# Side-chain replacements in a minibinder against a plasmid stabilization protein

The target was a plasmid stabilization protein from Oscillospiraceae.

Target sequence: MDNAKEYTIEFLTTALQDMTEIVSTFIMLGSKQGAIRIKAKFNEAAEQIPRFPYSGITVPDDKLSKSGFRIIVIEKYLMFYKVFDNESKVIVYHIINVTRDYPTFMKQIYHLGE

Starting binder: NFTKEIVEIFLPDDGEENGDGKVYSINVDDFLNEIIDHVLELKDEDDSDDVEDIKKKIQKAMEKLAEKFEKNKKKQ

Predicted starting complex, target first:
């Protein structure tokens, strides 16, 4: 057992927007089962990450990794989060399709350069 | 933009500032079930397979809800 602290999980507005867009798109394209399935997987990740805050991999980009981002893979999506040990919490920042150029996107949003 | 409007309707009022933006403690199942139910209702009314047309319908519905909460919303 590693360090036994119970963490909480919180979501940035952007993460809520990302999940909403993904689920809504499944429904709009006629896949209710896809929407229900991906919702369940997002919920499973939201329960697992605070139990195992470091189970996500570090981002394979130096600036994003040094900023503290970690990734959990969910189907074709990457859920990006950070661990705040001092506050015993994790914050989910984005859920991005693996085909997106997320290093450019996130470095622009968080002013990390290229 | 319409995704931002949908999320703002379902956001709790108690978001806290983090250095990178507001954060919310929500239950993912509850939050997304509300989204799913709402989008299904709008899609059934329109009976359209055109995603852009459905997005317009959702935006119109959100504007109606926003009239009820106009003092509680930021500028859009």
């Amino acid at each position: 057992m590693d360090n036994a602290k119970e963490y909480t999980i919180e979501f940035l507005t952007t993460a809520l927007q990302d999940m909403t867009e993904i689920v809504s798109t499944f429904i709009m394209l006629g896949s209710k089962q896809g929407a229900i399935r991906i919702k369940a997987k997002f919920n499973e990740a939201a329960e697992q990450i605070p139990r195992f805050p470091y189970s996500g991999i570090t981002v394979p980009d130096d600036k994003l990794s040094k900023s503290g981002f970690r990734i959990i893979v969910i189907e074709k999506y990457l859920m990006f989060y950070k661990v705040f040990d001092n506050e015993s919490k994790v914050i989910v920042y984005h859920i991005i399709n693996v085909t997106r150029d997320y290093p450019t996107f996130m470095k622009q949003i968080y002013h990390l350069g290229e | 933009n319409f995704t931002k409007e949908i999320v703002e309707i379902f956001l709790p009022d108690d978001g806290e500032e983090n250095g990178d933006g507001k954060v919310y403690s929500i239950n993912v199942d509850d939050f997304l079930n509300e989204i799913i139910d709402h989008v299904l209702e709008l899609k059934d009314e329109d009976d359209s397979d055109d995603v852009e047309d459905i997005k317009k319908k959702i935006q119109k519905a959100m504007e109606k809800l926003a009239e009820k909460f106009e003092k509680n919303k930021k500028k859009q």

All structures and binding effects described here were predicted by computation, and none was measured in the laboratory.

## Step 1: Leu40→Met + Lys55→His

Binder Leu40, in helix 2, lay against target Ile27 and Lys32, and binder Lys55, in helix 3, against target Met28. The predicted effect of replacing both was negligible, so the starting design remained the reference, the best design so far. Met40 kept both contacts, while His55 made none, suggesting that the contact at position 55 contributed little.

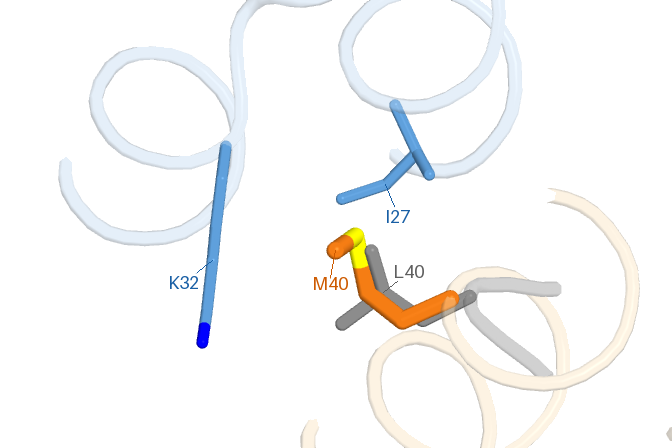
Leu40→Met beside target Ile27 and Lys32, with the old side chain gray, the new one orange and target residues blue. Only one of the repeated predictions is pictured each time, with dashes for its possible hydrogen bonds; the description keeps to bonds found in a majority of the models.

## Step 2: Ile26→Val + Ile54→Ala + Lys55→Arg + Ile58→Val

Binder loop residue Ile26 touched target Phe11 and Leu16, and the three helix 3 residues met target Met28. Grafting these replacements onto the reference left its modelled grip about the same, and they were not kept. Only Arg55 lost contact; the shortened side chains still reached their partners, which may explain the tolerance.

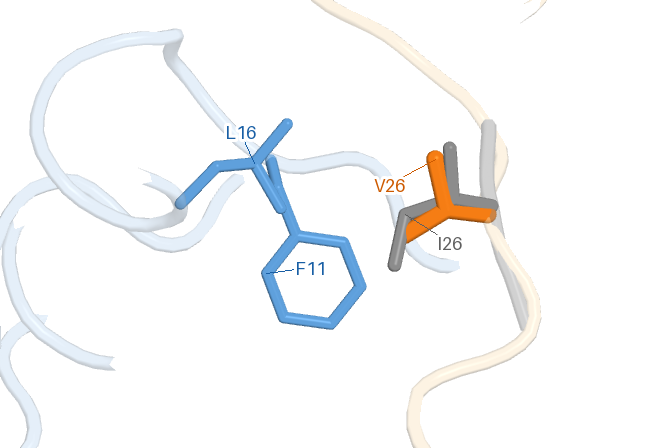
Ile26→Val beside target Phe11 and Leu16.

## Step 3: Val23→Ile + Val28→Leu + Lys43→Val + Asp53→Glu

Val23, on the binder's strand, touched target Glu10, Phe11, Leu12 and Ile91. In helix 2, Val28 met target Phe11, Met19, Phe42, Asn43 and Ala46, and Lys43 met target Ile27 and Met28. Binder Asp53 had no steady partner. The change seemed to do nothing to predicted binding and was set aside. Ile23 and Val43 had fewer contacts, but Leu28 retained target Phe11, Met19 and Phe42, probably preserving the main hydrophobic packing.

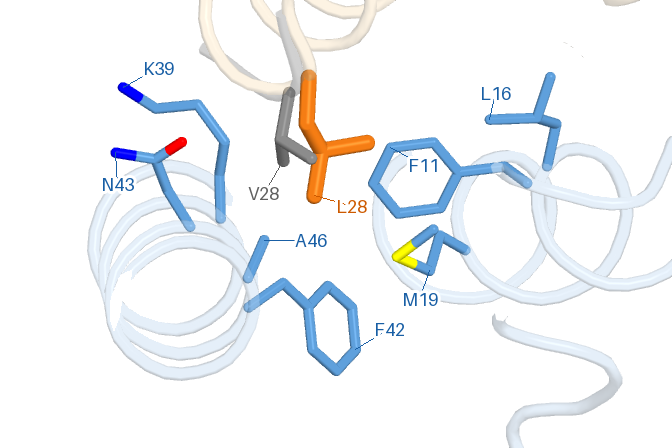
Val28→Leu among target residues including Phe11, Met19 and Phe42.

## Step 4: Tyr24→Leu + Ser25→Val + Leu32→Gln + Lys43→Glu

On the binder's strand, Tyr24 paired backbones with target Phe11 and covered Leu16, while Ser25 grazed target Ile9 and Glu10. In helix 2, Leu32 met target Met19, Val23 and Lys39, and Lys43 met target Ile27 and Met28. In this binder, the replacements sharply reduced predicted binding and were rejected. No reliable complex emerged. Placing polar glutamine against a hydrophobic surface was one plausible cause.

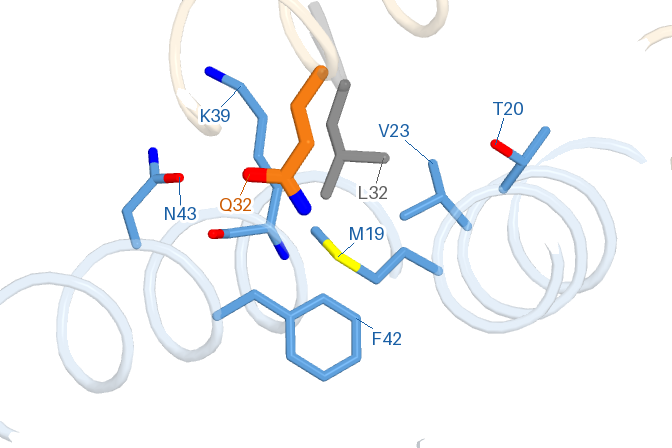
Leu32→Gln near target Met19, Val23 and Lys39.

## Step 5: Ser25→Glu + Val28→Leu

Binder Ser25 only brushed target Ile9 and Glu10, whereas Val28 sat in the hydrophobic patch around target Phe11, Met19 and Phe42. Predicted binding moved upward, and this design became the reference. Leu28 stayed on the patch, and the binder shifted so that helix 1 reached target Phe105 through Phe2, and target Asp61 and Leu64 through Val7. These gains may have outweighed repulsion between Glu25 and target Glu10, and a lost salt bridge from binder Asp20 to target Lys82. Neither replacement could be credited alone.

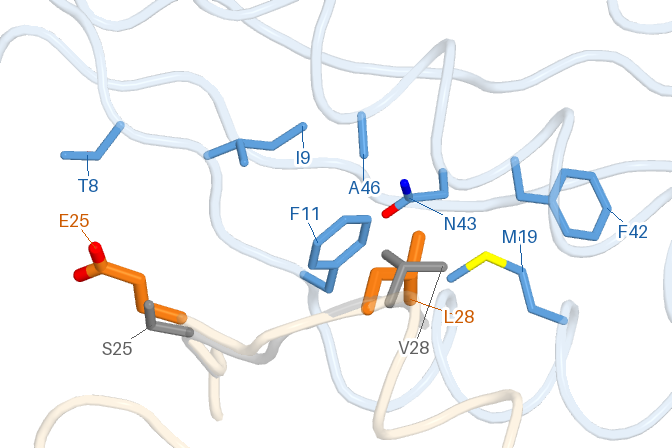
Val28→Leu and Ser25→Glu with target Thr8, Ile9, Phe11, Met19 and Phe42.

## Step 6: Leu28→Arg + Phe31→Trp + Leu40→Phe + Lys55→Glu

Binder Leu28 occupied the hydrophobic patch, Phe31 touched target Leu16, Leu40 met target Ile27 and Lys32, and Lys55 now formed a salt bridge with target Glu21. The prediction was severe impairment, and the reference stood. The binder could not be placed with confidence. A buried charge at position 28 was a likely problem, although added bulk or charge reversal at 55 could have contributed.

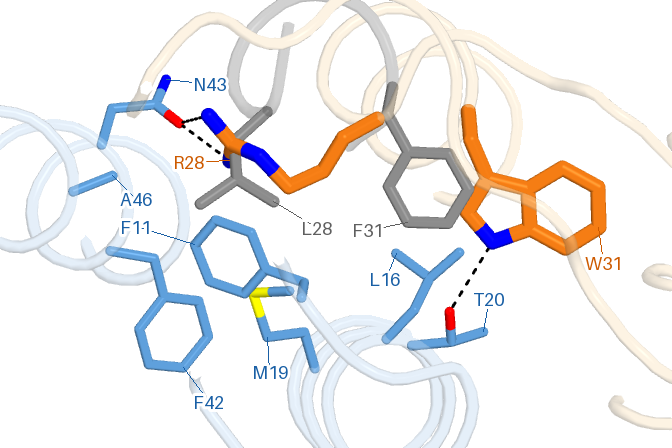
Leu28→Arg and Phe31→Trp near target Phe11, Leu16, Met19 and Phe42.

## Step 7: Asp29→Lys + Ile35→Leu

In binder helix 2, Asp29 formed a salt bridge with target Lys39 and contacted Asn43, while Ile35 touched target Thr20. Introducing the pair loosened the modelled grip, so it was dropped. Leu35 additionally reached target Val23, but Lys29 lost the salt bridge and helix 1 slipped from target Asp61, Leu64 and Phe105. A positive charge probably suited the neighbourhood of target Lys39 poorly.

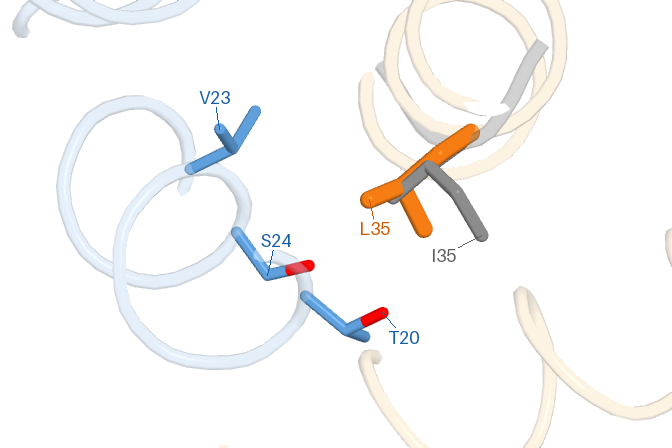
Ile35→Leu beside target Thr20, Val23 and Ser24.

## Step 8: Val23→Trp + Leu28→Met + Gln59→Asn + Glu63→Gln

Binder Val23 touched target Glu10, Leu12 and Ile91, and Leu28 the hydrophobic patch. In helix 3, Gln59 hydrogen-bonded to the backbone of target Gln17, while Glu63 skimmed target Thr13 and Gln17. The change seemed to hurt predicted binding greatly and was discarded. Trp23 kept only target Glu10, Met28 lost target Phe42, and both helix 3 residues disengaged, suggesting a poorer fit at several sites.

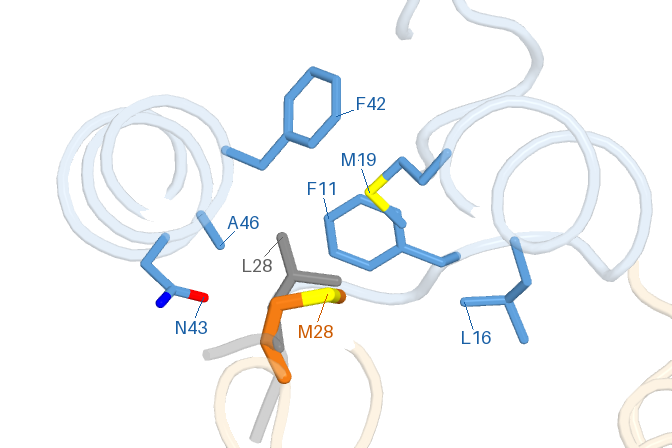
Leu28→Met near target Phe11, Met19 and Phe42.

## Step 9: Ile26→Val + Asp29→Lys

Binder Ile26 rested on target Phe11 and Leu16, and Asp29 paired with target Lys39. Together the replacements reduced computed binding and were not retained. The binder shifted, Val26 lost target Leu16, and the salt bridge disappeared. Since Val26 had been tolerated in step 2 and Lys29 had now accompanied two declines, charge reversal was the likelier cause.

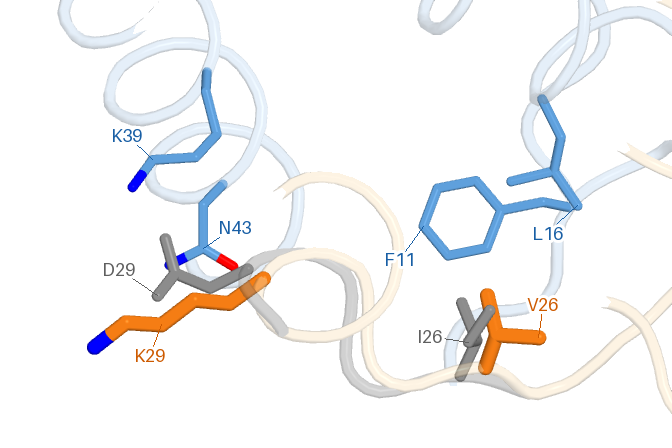
Ile26→Val and Asp29→Lys with target Phe11, Leu16, Lys39 and Asn43.

## Step 10: Ile6→Met + Phe31→His

Ile6, in binder helix 1, touched target Phe80 and Ile96, and Phe31, in helix 2, covered target Leu16. The predicted direction was downward, leaving the reference in place. In the shifted complex, Met6 had no steady contact and His31 only grazed target Leu16 and Thr20. Weaker hydrophobic packing at either site could explain the decline.

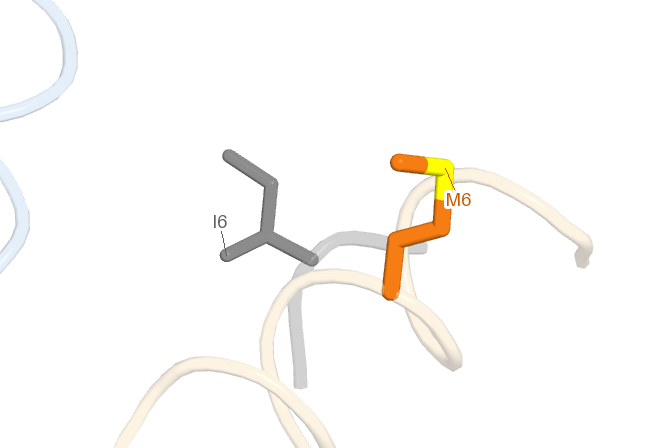
Ile6→Met, with the old binder laid onto the new pose and no target residue near enough to draw.

## Step 11: Phe2→Tyr + Tyr24→Ala

Binder Phe2 lay against target Val98, Asp101 and Phe105, and Tyr24 against target Thr13 and Leu16. A large impairment was predicted, and the pair was rejected. Tyr2 disengaged as the binder moved. Ala24 kept the backbone hydrogen bond to target Phe11 but lost the packing, suggesting that strand pairing needed side-chain support.

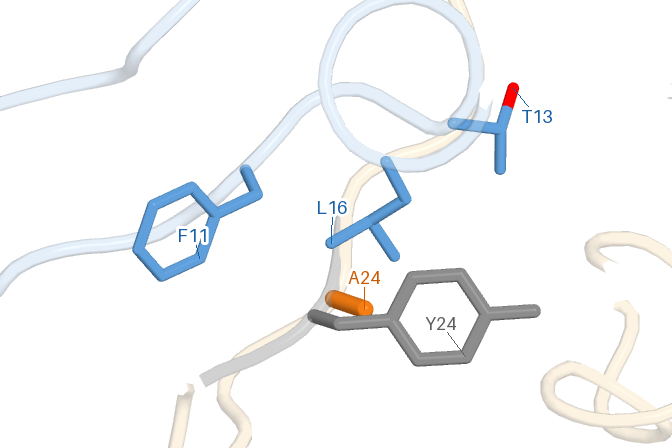
Tyr24→Ala beside target Phe11, Thr13 and Leu16.

## Step 12: Asn1→Asp + Ile9→Asp + Lys22→Arg + Asn33→His

Binder Asn1 brushed target Gln108, Ile9 touched target His94, loop residue Lys22 paired backbones with target Thr13, and Asn33 hydrogen-bonded to target Lys39. Grafting on this set weakened the modelled grip, and it was not kept. Arg22 preserved the backbone pairing, but neither aspartate held a contact and His33 lost its hydrogen bond. Charge at formerly hydrophobic position 9 may have helped displace helix 1.

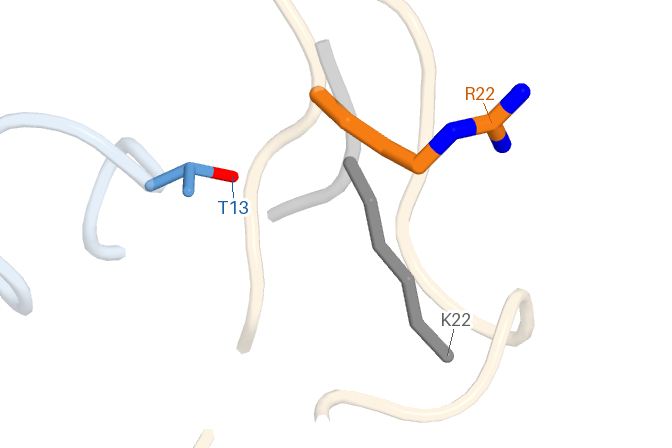
Lys22→Arg beside target Thr13.

## Step 13: Gly21→Asn + Val23→Ile + Leu40→Glu + Asn72→Lys

Binder loop residue Gly21 scarcely reached target Leu12, Val23 touched target Glu10, Leu12 and Ile91, and Leu40 met target Ile27 and Lys32. Binder Asn72 had no steady partner. The change appeared to help predicted binding, and all four replacements entered the reference.

Asn21 packed against target Leu12 and Thr14 and hydrogen-bonded to Thr13 and Thr14. Glu40 kept the earlier packing and added a salt bridge to target Lys32. Ile23 lost target Ile91, and Lys72 remained unengaged. The new polar contacts offered the likeliest explanation, although none was tested alone.

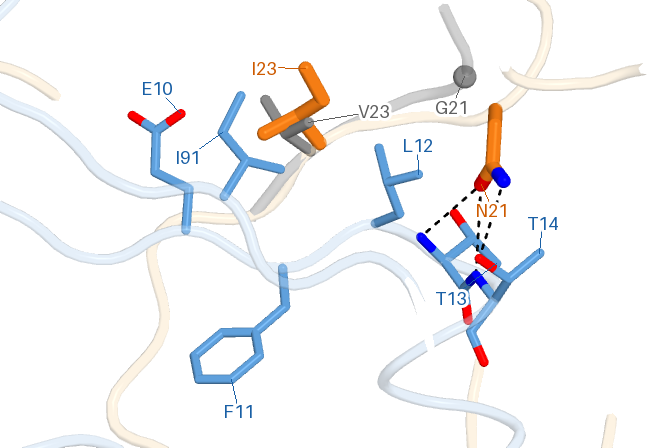
Val23→Ile and Gly21→Asn with target Glu10 through Thr14 and Ile91.

## Step 14: Phe2→Met + Asp14→Leu + Asn21→Trp + Lys22→Glu

Binder Phe2 touched target Phe105, loop residue Asp14 had no steady partner, and Asn21 and Lys22 held the target around Thr13. In this binder, the replacements greatly lowered expected binding and were discarded. The binder shifted, and none of the new residues made steady contact. Bulky tryptophan probably could not reproduce the hydrogen bonds of asparagine.

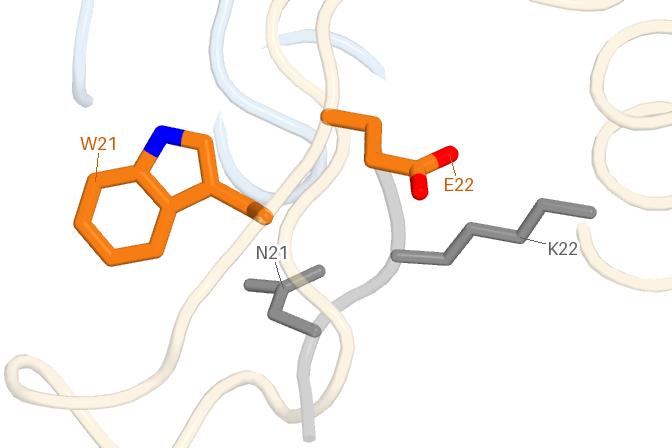
Asn21→Trp and Lys22→Glu, with the old binder laid onto the new pose and no target residue near enough to draw.

## Step 15: Asn1→His + Ile6→Val + Glu40→Asp + Gln59→Asn

Binder Asn1 was now unengaged, Ile6 touched target Phe105, Glu40 met target Ile27 and Lys32, and Gln59 touched target Gln17. Predicted binding moved in neither direction, so the reference stayed. Asp40 lost target Ile27 but kept the salt bridge. Asn59 disengaged and helix 1 shed several contacts; the contacts did not explain why this cost so little.

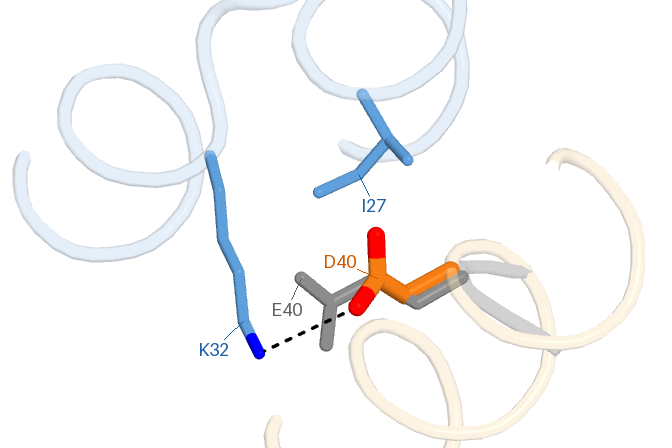
Glu40→Asp beside target Ile27 and Lys32.

## Step 16: Ile6→Lys + Lys22→Arg + Ile23→Gln + Phe31→Tyr

Binder Ile6 met target Phe105, Lys22 paired with target Thr13, Ile23 touched target Glu10 and Leu12, and Phe31 covered target Leu16. The computed outcome was severe impairment, and the set was dropped. Tyr31 gained a hydrogen bond to target Thr20, but Arg22 and Gln23 disengaged, and Lys6 only skimmed the target's strand. Polar residues at hydrophobic positions 6 and 23 plausibly unseated the binder.

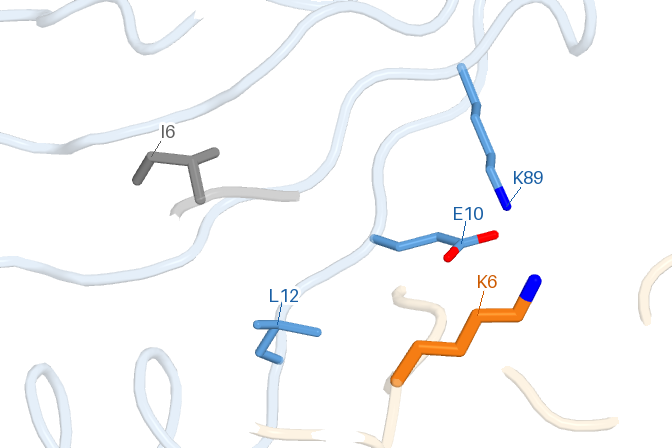
Ile6→Lys near target Glu10, Leu12 and Lys89, with the old binder laid onto the new pose.

## Step 17: Val39→Tyr + Glu40→Asp

In binder helix 2, Val39 lay against target Ser24, Ile27 and Met28, and Glu40 against target Ile27 and Lys32. Adding the pair greatly loosened the predicted grip, and the reference stood. Asp40 kept the salt bridge, but Tyr39 lost target Ser24, and binder Lys43 no longer packed against target Ile27 and Met28. Because Asp40 had been tolerated in step 15, the bulk of tyrosine was the likelier cause.

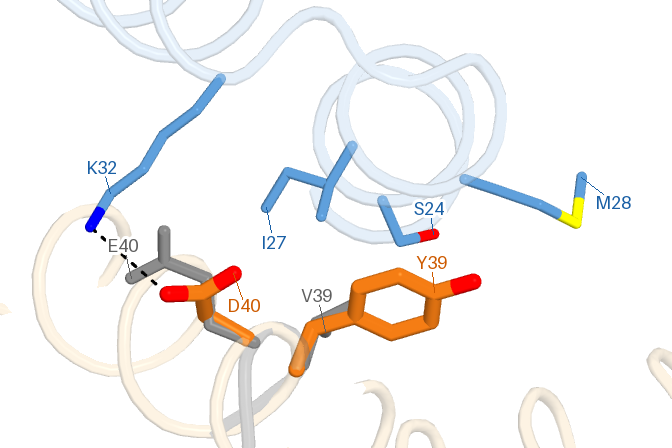
Val39→Tyr and Glu40→Asp with target Ser24, Ile27, Met28 and Lys32.

## Step 18: Ile6→Leu + Leu28→Ile + Leu32→Met + Asn33→Arg

Binder Ile6 touched target Phe105, Leu28 and Leu32 shared target Met19 and Phe42, and Asn33 hydrogen-bonded to target Lys39. The change seemed to hurt predicted binding severely and was rejected. Ile28 and Met32 touched more of the target, but Leu6 disengaged, other helix 1 contacts vanished, and Arg33 brought positive charge beside target Lys39. Repulsion and lost packing probably outweighed the gains.

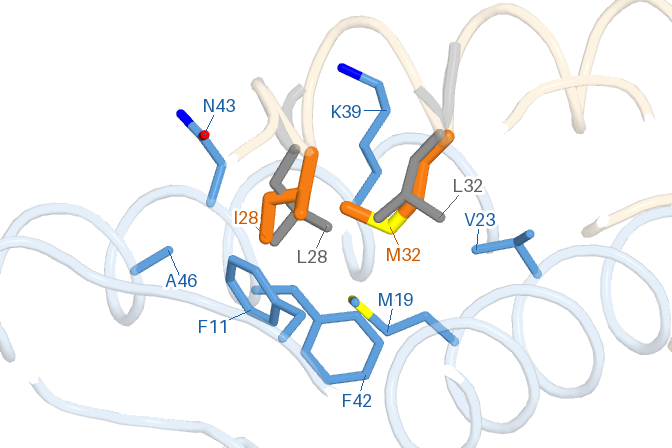
Leu28→Ile and Leu32→Met near target Phe11, Met19, Val23, Lys39 and Phe42.

## The resulting design

The best design came from step 13 and carried Gly21→Asn + Val23→Ile + Ser25→Glu + Val28→Leu + Leu40→Glu + Asn72→Lys. It was predicted to bind far better than the starting binder, with a confidently modelled interface.

Final binder: NFTKEIVEIFLPDDGEENGDNKIYEINLDDFLNEIIDHVEELKDEDDSDDVEDIKKKIQKAMEKLAEKFEKKKKKQ

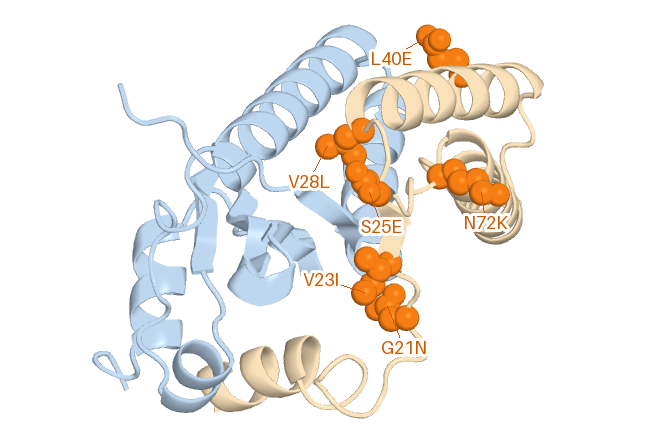
The whole final complex, with the target pale blue, the binder pale orange and side chains that differ from the start as orange spheres.

## What the target wants from a binder

The predictions favored moderately sized aliphatic side chains along binder helix 2: Leu28 and Leu32 on the patch formed by target Phe11, Met19 and Phe42, and Ile35, Ile36 and Val39 along the target helix from Thr20 to Met28. Beside them, they favored partners for the target's lysines, with Asp29 and Asn33 facing target Lys39 and an acidic residue at 40 facing target Lys32.

The favored design also paired the backbones of binder Lys22 and Tyr24 with target Thr13 and Phe11. This pairing was supported by hydrogen-bonding Asn21, valine or isoleucine at 23, and aromatic rings at 24 and 31 over target Leu16. Hydrophobic Phe2, Ile6, Val7 and Phe10 in binder helix 1 covered a further surface including target Leu64, Phe80 and Phe105, although some of these contacts were once lost without predicted cost.

The predictions disfavored designs with positive charge at binder positions 29 or 33, polar or charged residues at 6, 9, 23, 28 or 32, or large aromatics at 21, 23 or 39. Because every step combined replacements, these preferences remained inferences.